# Designing a nanobody against Hcp

The target is Hcp from Acidobacteriota, the tube protein of a type VI secretion system.

Target sequence, possibly one domain of the protein: MAKPSVTTVTIDGNKFNAFAVNVALSTVSEVAGMPMMGSLSCNIQVSVDMHDNTNMPFSTLKTLFDLANVVTREKIKDIKVEFWQDDSQQDALCTYAFKGWISHWNTGSGDGANHTLTMSLQPTLDTKNYVDLRMSN

Starting nanobody: EVQLVESGGGLVQAGGSLRLSCAASGSTSSLYRIGWYRQAPGKQRVVVASIYSSGSTYYSNSVKGRFTISRDNAKNTVYLQMNSLKPEDTAVYYCWLRLWGGAEYWGQGTQVTVSS

Here is the predicted structure of the unmutated complex.
Amino acid sequence: MAKPSVTTVTIDGNKFNAFAVNVALSTVSEVAGMPMMGSLSCNIQVSVDMHDNTNMPFSTLKTLFDLANVVTREKIKDIKVEFWQDDSQQDALCTYAFKGWISHWNTGSGDGANHTLTMSLQPTLDTKNYVDLRMSN
Amino acid sequence: EVQLVESGGGLVQAGGSLRLSCAASGSTSSLYRIGWYRQAPGKQRVVVASIYSSGSTYYSNSVKGRFTISRDNAKNTVYLQMNSLKPEDTAVYYCWLRLWGGAEYWGQGTQVTVSS
Repeated sequence: MAKPSVTTVTIDGNKFNAFAVNVALSTVSEVAGMPMMGSLSCNIQVSVDMHDNTNMPFSTLKTLFDLANVVTREKIKDIKVEFWQDDSQQDALCTYAFKGWISHWNTGSGDGANHTLTMSLQPTLDTKNYVDLRMSN
Repeated sequence: EVQLVESGGGLVQAGGSLRLSCAASGSTSSLYRIGWYRQAPGKQRVVVASIYSSGSTYYSNSVKGRFTISRDNAKNTVYLQMNSLKPEDTAVYYCWLRLWGGAEYWGQGTQVTVSS
């Protein structure tokens, strides 16, 4: 039986494990309930436990922050998200690969005092202004 | 679904010791992190100690060296051994668990009171 397992994210060769990753694709409906042309959007949310130095070493965290803290086109990197079939991390259930950037970076503590990093990953558009995201296994 | 039940709280003199237990039941095979939070009156709930599925541990600076977290995988139970207790440790202690995928679960809490 498939169970929630480790999800590995690689950004510009910087590899880490997130405790949650959500990939959402959506389109906007036109009047009469038809999909609006060109309205495909992708929202990828990545959640990381900042105290988990095994799955997110500080050196990796620092490098990713530096990538997030850039406002030029050099911000766009190769990104891969791998959902593993099990804890062995031998066979991916699903892999998403794309060029994109860290479009949101939020660190929080407070209620719960659980130092969580939440980041958003935004795929670039292809030559036809569609989201350019590939899924494989 | 996961259920968490704490036990072992109570009243203890400063310098004393207590051992909290948290029994986990239900679907726990995807465990990412399990541990203890505490909430003192009028304050936010804060992390005390955790064990990750890797076996790595985390302790807040206020308890490091005094508290020890351990896990019995066979009984699906986590323990918090609290030594050299101070009045500042007085709080409701909550067991907490997060699964891979992000789901989290909380226990009902157990009161720990440390008197001088």

The site combines strand residues, including F19 and D49, with the target's N-terminus and its loops around D52 and N114. Both chains are numbered sequentially, without an antibody numbering scheme. All structures and binding outcomes here are computed, not measured.

## Design 1: W100Y

Problem. In the nanobody's CDR3, W100 rests against target S5, V6, A18 and F19. How does tyrosine fare there?

Solution. It ranks worse than the start. Y100 touches target P4, S5 and V6 but leaves A18 and F19, and binder G102 and S56 lose hydrogen bonds to target F19 and T54. New framework contacts near target G112 and N114 apparently fail to compensate. The start remains the current lead.

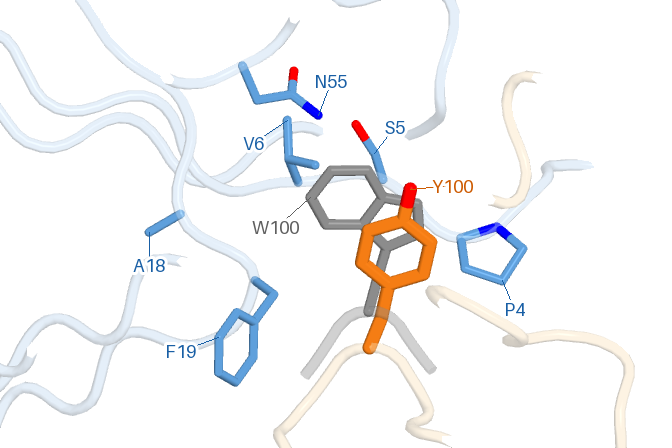
W100Y near target P4, S5, V6, A18 and F19, with the old side chain gray, the new one orange and target residues blue. Each close-up shows one of several predicted models, with close polar atoms joined by dashes; the description keeps to bonds found in a majority of the models.

## Design 2: W100Y and G101P

Problem. The backbone of binder G101, in CDR3, hydrogen-bonds to that of target F19. What happens when proline here accompanies Y100?

Solution. The pair ranks far worse than the current lead, with no reliable binding pose. Tyrosine alone costs less, implicating proline, which restricts the backbone and has no amide hydrogen to donate.

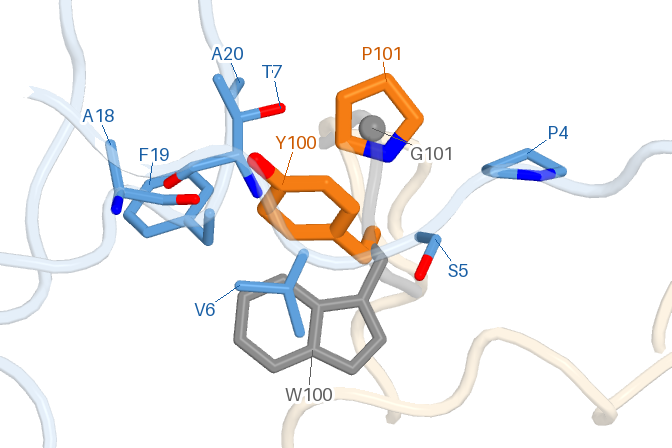
W100Y and G101P overlaid on the earlier pose, near target S5, V6 and F19.

## Design 3: Y52I and G101R

Problem. In CDR2, binder Y52 hydrogen-bonds to target D49 and lies against D49 and D52. What follows from isoleucine here, plus arginine at the F19-bonded G101?

Solution. The mutations are predicted to diminish binding greatly, and the nanobody cannot be placed with confidence. Isoleucine lacks the hydroxyl, while arginine may crowd the backbone pairing. Either could be responsible.

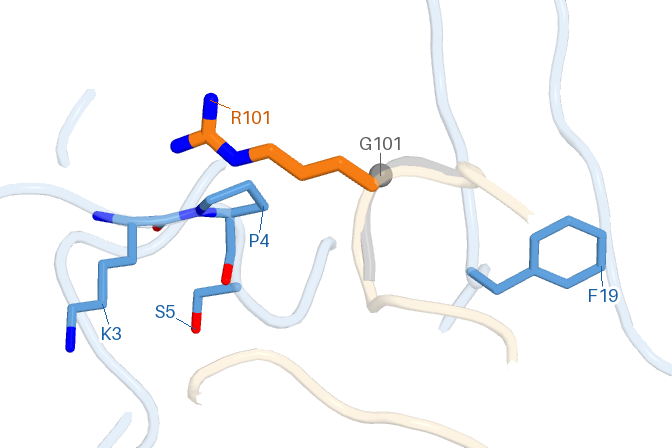
G101R overlaid on the earlier pose, near target K3, P4, S5 and F19.

## Design 4: S30V and G101F

Problem. Binder S30, in CDR1, touches target P4, while G101 pairs with F19. Do valine and phenylalanine suit these positions?

Solution. This is a far poorer predicted binder, with an uncertain pose. Valine's part is unknown, but the recurring G101 mutation suggests that the close backbone approach needs glycine's small size or flexibility.

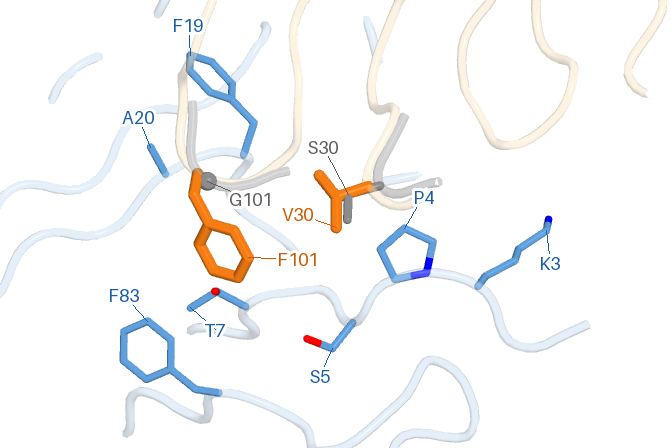
G101F and S30V near target P4, S5, F19 and A20.

## Design 5: Y58S and G101D

Problem. Binder Y58, in CDR2, leans on target H51. How does serine here fare alongside aspartate at G101, the backbone partner of F19?

Solution. The design ranks far worse, and no dependable pose emerges. Serine removes a ring that can cover histidine. Every G101 replacement also shares this result, whatever its chemistry, which points to glycine, although none is tested alone.

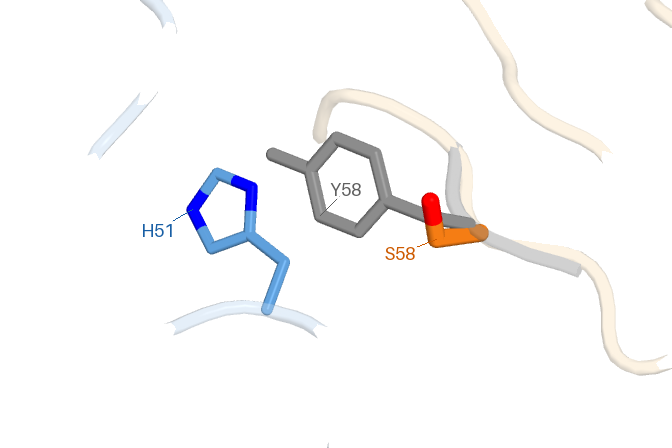
Y58S overlaid on the earlier pose, beside target H51.

## Design 6: S30Y

Problem. What does tyrosine do in place of binder S30, the small CDR1 residue against target P4?

Solution. It ranks about the same, so the start stays the current lead. Y30 touches target K3 and P4 and hydrogen-bonds to the backbone of A2. There seems to be room for a ring, but the extra contacts bring no clear predicted benefit.

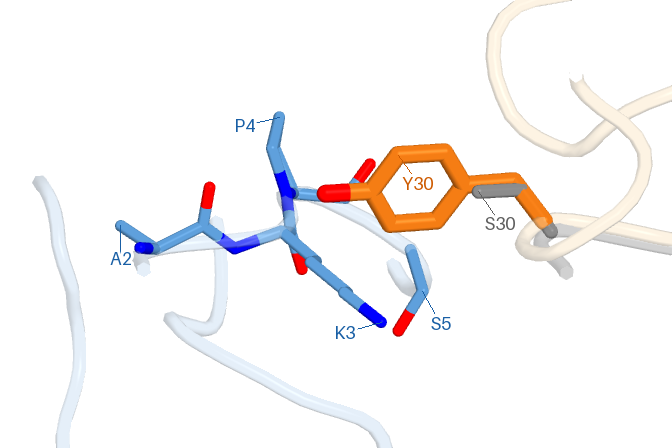
S30Y beside target A2, K3, P4 and S5.

## Design 7: S29E and G102M

Problem. Binder S29, in CDR1, grazes target K3, and G102, in CDR3, forms a backbone hydrogen bond with F19. What do glutamate and methionine bring, respectively?

Solution. Together they are predicted to diminish binding sharply. E29 still only skims K3, despite their opposite charges. M102 contacts target A20 instead of bonding to F19, and binder W100 leaves S5. The added bulk may displace CDR3, though glutamate could contribute to the loss.

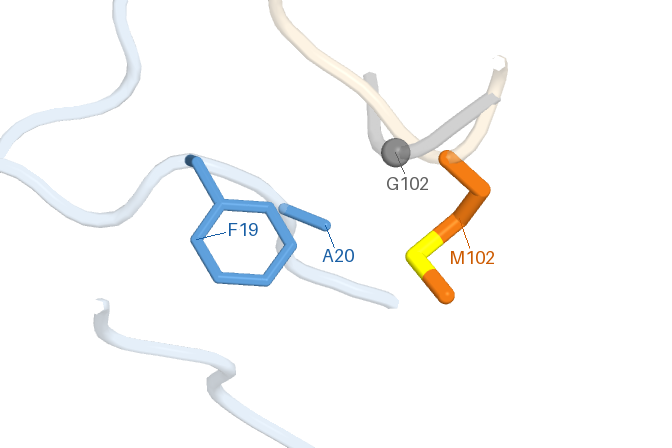
G102M beside target F19 and A20.

## Design 8: S29R and W100I

Problem. Binder S29 hardly reaches target K3, while W100 covers S5, V6, A18 and F19. How do arginine at 29 and isoleucine at 100 compare?

Solution. This design ranks better and becomes the current lead, carrying both mutations forward. R29 lies along target M1 and P4 and hydrogen-bonds to the backbone of A2. I100 touches P4, S5 and V6. Binder Y32 gains V6 but packs less against D52, and G102 loses its bond to F19.

Arginine's reach plausibly secures the target's N-terminus, but neither mutation is isolated. Because I100 gives up the same contacts as Y100, those losses alone cannot explain design 1.

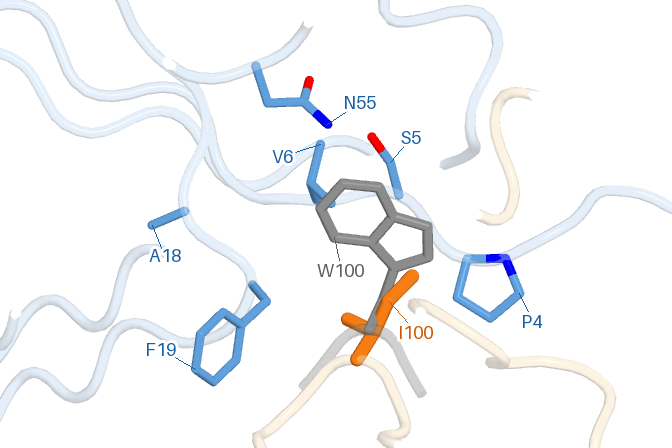
W100I near target P4, S5, V6, A18 and F19.

## Design 9: Y52H and Y58H

Problem. Binder Y52 engages target D49 and D52, and Y58 meets H51. What is the effect of histidine at both CDR2 positions?

Solution. The result is a far poorer predicted binder than the current lead, without a trustworthy pose. Histidine's shorter, more polar ring may neither reach D49 nor cover H51 as well. The two effects cannot be separated.

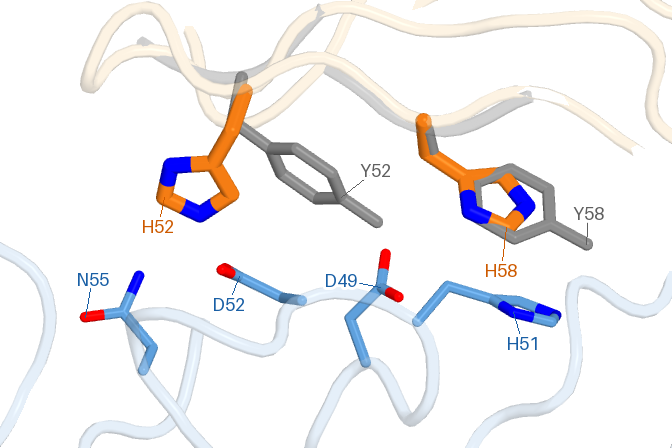
Y52H and Y58H overlaid on the earlier pose, near target D49, H51 and D52.

## Design 10: W96A

Problem. Binder W96, at the base of CDR3, only brushes target N114. What happens when it becomes alanine?

Solution. The mutation is predicted to boost binding and joins R29 and I100 in the current lead. A96 makes no lasting target contact, but the nanobody's framework gains some: Y37 meets target A113, and R45 hydrogen-bonds to the backbones of D111 and G112. Removing the large ring probably lets this target loop settle against the framework.

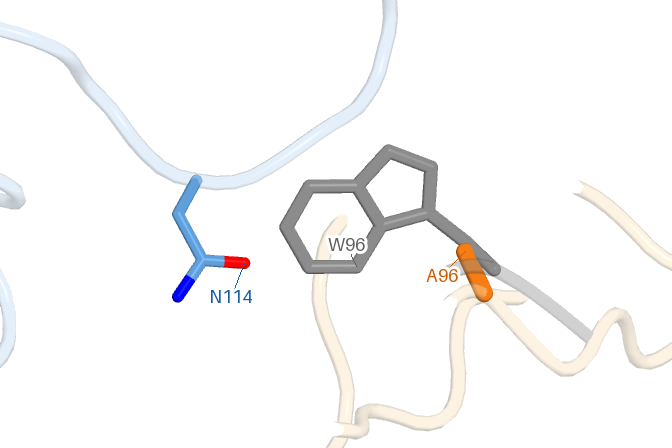
W96A beside target N114.

## Design 11: R29M and E104Y

Problem. Binder R29 touches target M1 and bonds to the backbone of A2, while E104, in CDR3, sits near the likewise negative target D111. How do methionine at 29 and tyrosine at 104 fare?

Solution. They rank far worse, leaving the pose in doubt. Methionine cannot supply arginine's side-chain hydrogen bond, and tyrosine may disturb CDR3. Any relief of charge repulsion seems outweighed, though the cause is unresolved.

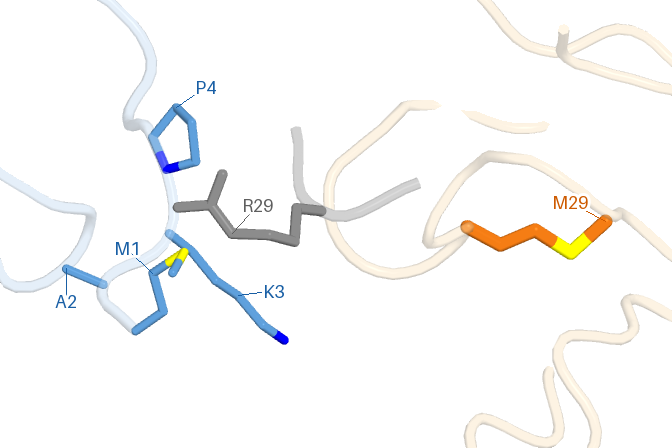
R29M overlaid on the earlier pose, beside target M1, A2, K3 and P4.

## Design 12: Y32N

Problem. Binder Y32, in CDR1, contacts target V6, F19 and D49 and hydrogen-bonds to D52. What does asparagine do here?

Solution. It is predicted to diminish binding greatly. N32 keeps only F19. Binder R98 gains a salt bridge to D49, but R29 leaves M1, R33 stops packing against N114, and R45 loses its bond to G112. Asparagine is probably too short to span the site, and the disturbance appears to spread.

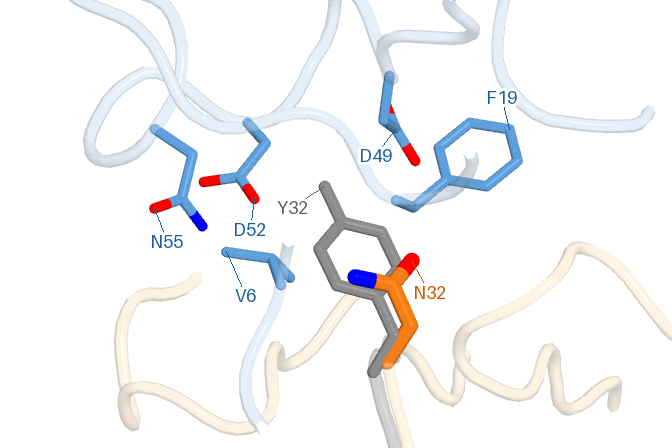
Y32N near target V6, F19, D49 and D52.

## Design 13: Y32F and Y52P

Problem. Binder Y32 bonds to target D52. In the current lead, Y52 bonds to D49 and N114 and lies against D49, H51 and D52. What follows from phenylalanine at 32 and proline at 52?

Solution. The pair ranks far worse and yields no convincing pose. Both hydroxyls facing the target's aspartates disappear, and proline may also distort CDR2. Whether phenylalanine alone would be tolerated remains open.

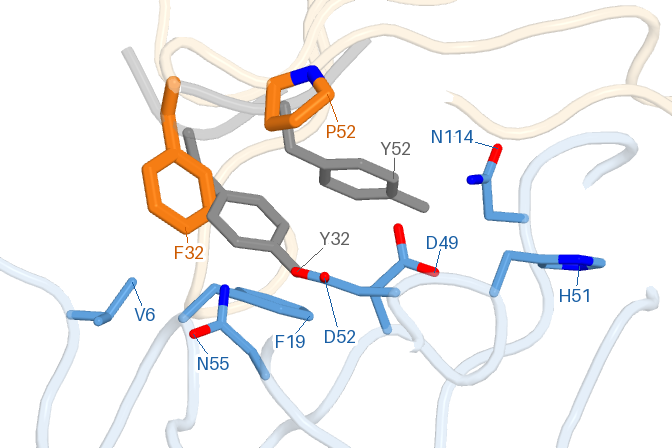
Y32F and Y52P overlaid on the earlier pose, near target F19, D49, H51 and D52.

## Design 14: Y32R

Problem. Binder Y32 sits between the target's nonpolar V6 and F19 and its acidic D49 and D52. How does arginine compare?

Solution. Y32R is a far poorer predicted binder, and its placement is unreliable. A positive charge might complement the aspartates, but a flexible, charged chain probably cannot replace the ring against V6 and F19.

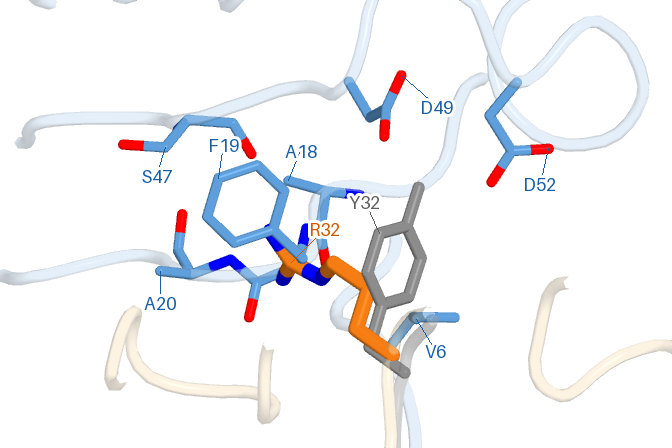
Y32R overlaid on the earlier pose, near target V6, F19, D49 and D52.

## Design 15: Y32V and G102L

Problem. Binder Y32 spans target V6, F19, D49 and D52, while G102 now only skims F19 and A20. What do valine at 32 and leucine at 102 do?

Solution. The design ranks far worse, with no well-defined pose. Valine lacks tyrosine's reach and hydroxyl, and leucine may crowd CDR3, as methionine may in design 7. Either or both could account for the loss.

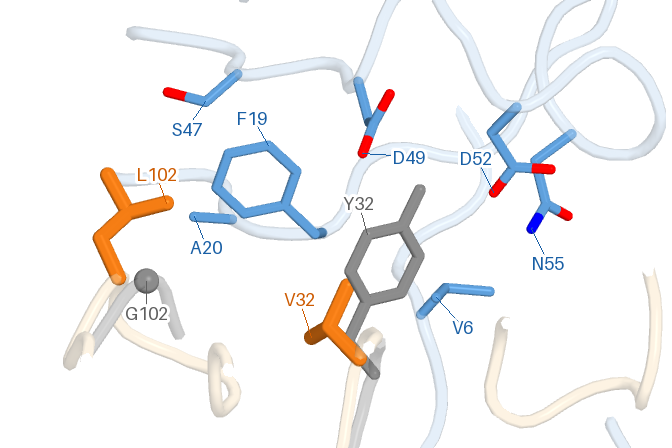
Y32V and G102L overlaid on the earlier pose, near target V6, F19, A20 and D52.

## What this target wants from a binder

The best overall is design 10, carrying S29R, W96A and W100I. It ranks far better than the start, and its predicted interface is confident.

Final sequence: EVQLVESGGGLVQAGGSLRLSCAASGSTRSLYRIGWYRQAPGKQRVVVASIYSSGSTYYSNSVKGRFTISRDNAKNTVYLQMNSLKPEDTAVYYCALRLIGGAEYWGQGTQVTVSS

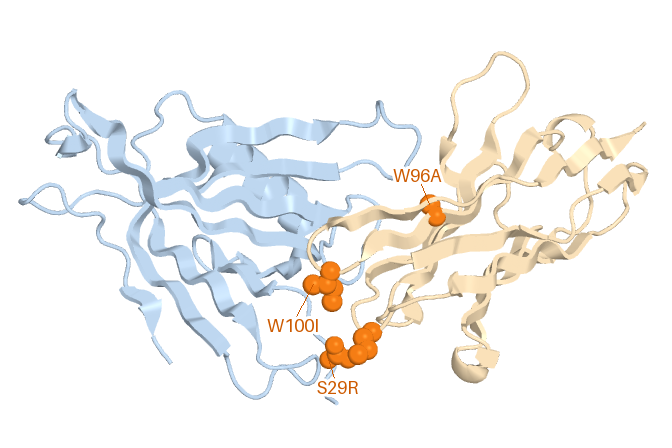
The final complex, with the target pale blue, the nanobody pale orange and the mutated side chains as orange spheres.

The predictions favor tyrosine at binder position 32, with a ring for target V6 and F19 and a hydroxyl for D52. They also favor keeping Y52, Y58 and glycines 101 and 102, although these are only changed alongside other mutations. The modelled interface retains binder R33's salt bridge to target D49 and R98's contact with F19, neither tested by mutation.

At the target's N-terminus, the favored combination is a long hydrogen-bond donor, R29, with the branched, nonpolar I100, while position 30 accepts serine or tyrosine. A small residue at 96 appears to let framework Y37 and R45 hold the target's D111 to N114 loop.

The predictions argue against shortening or charging position 32, removing the CDR2 tyrosines, and adding side chains where CDR3 runs close to target F19.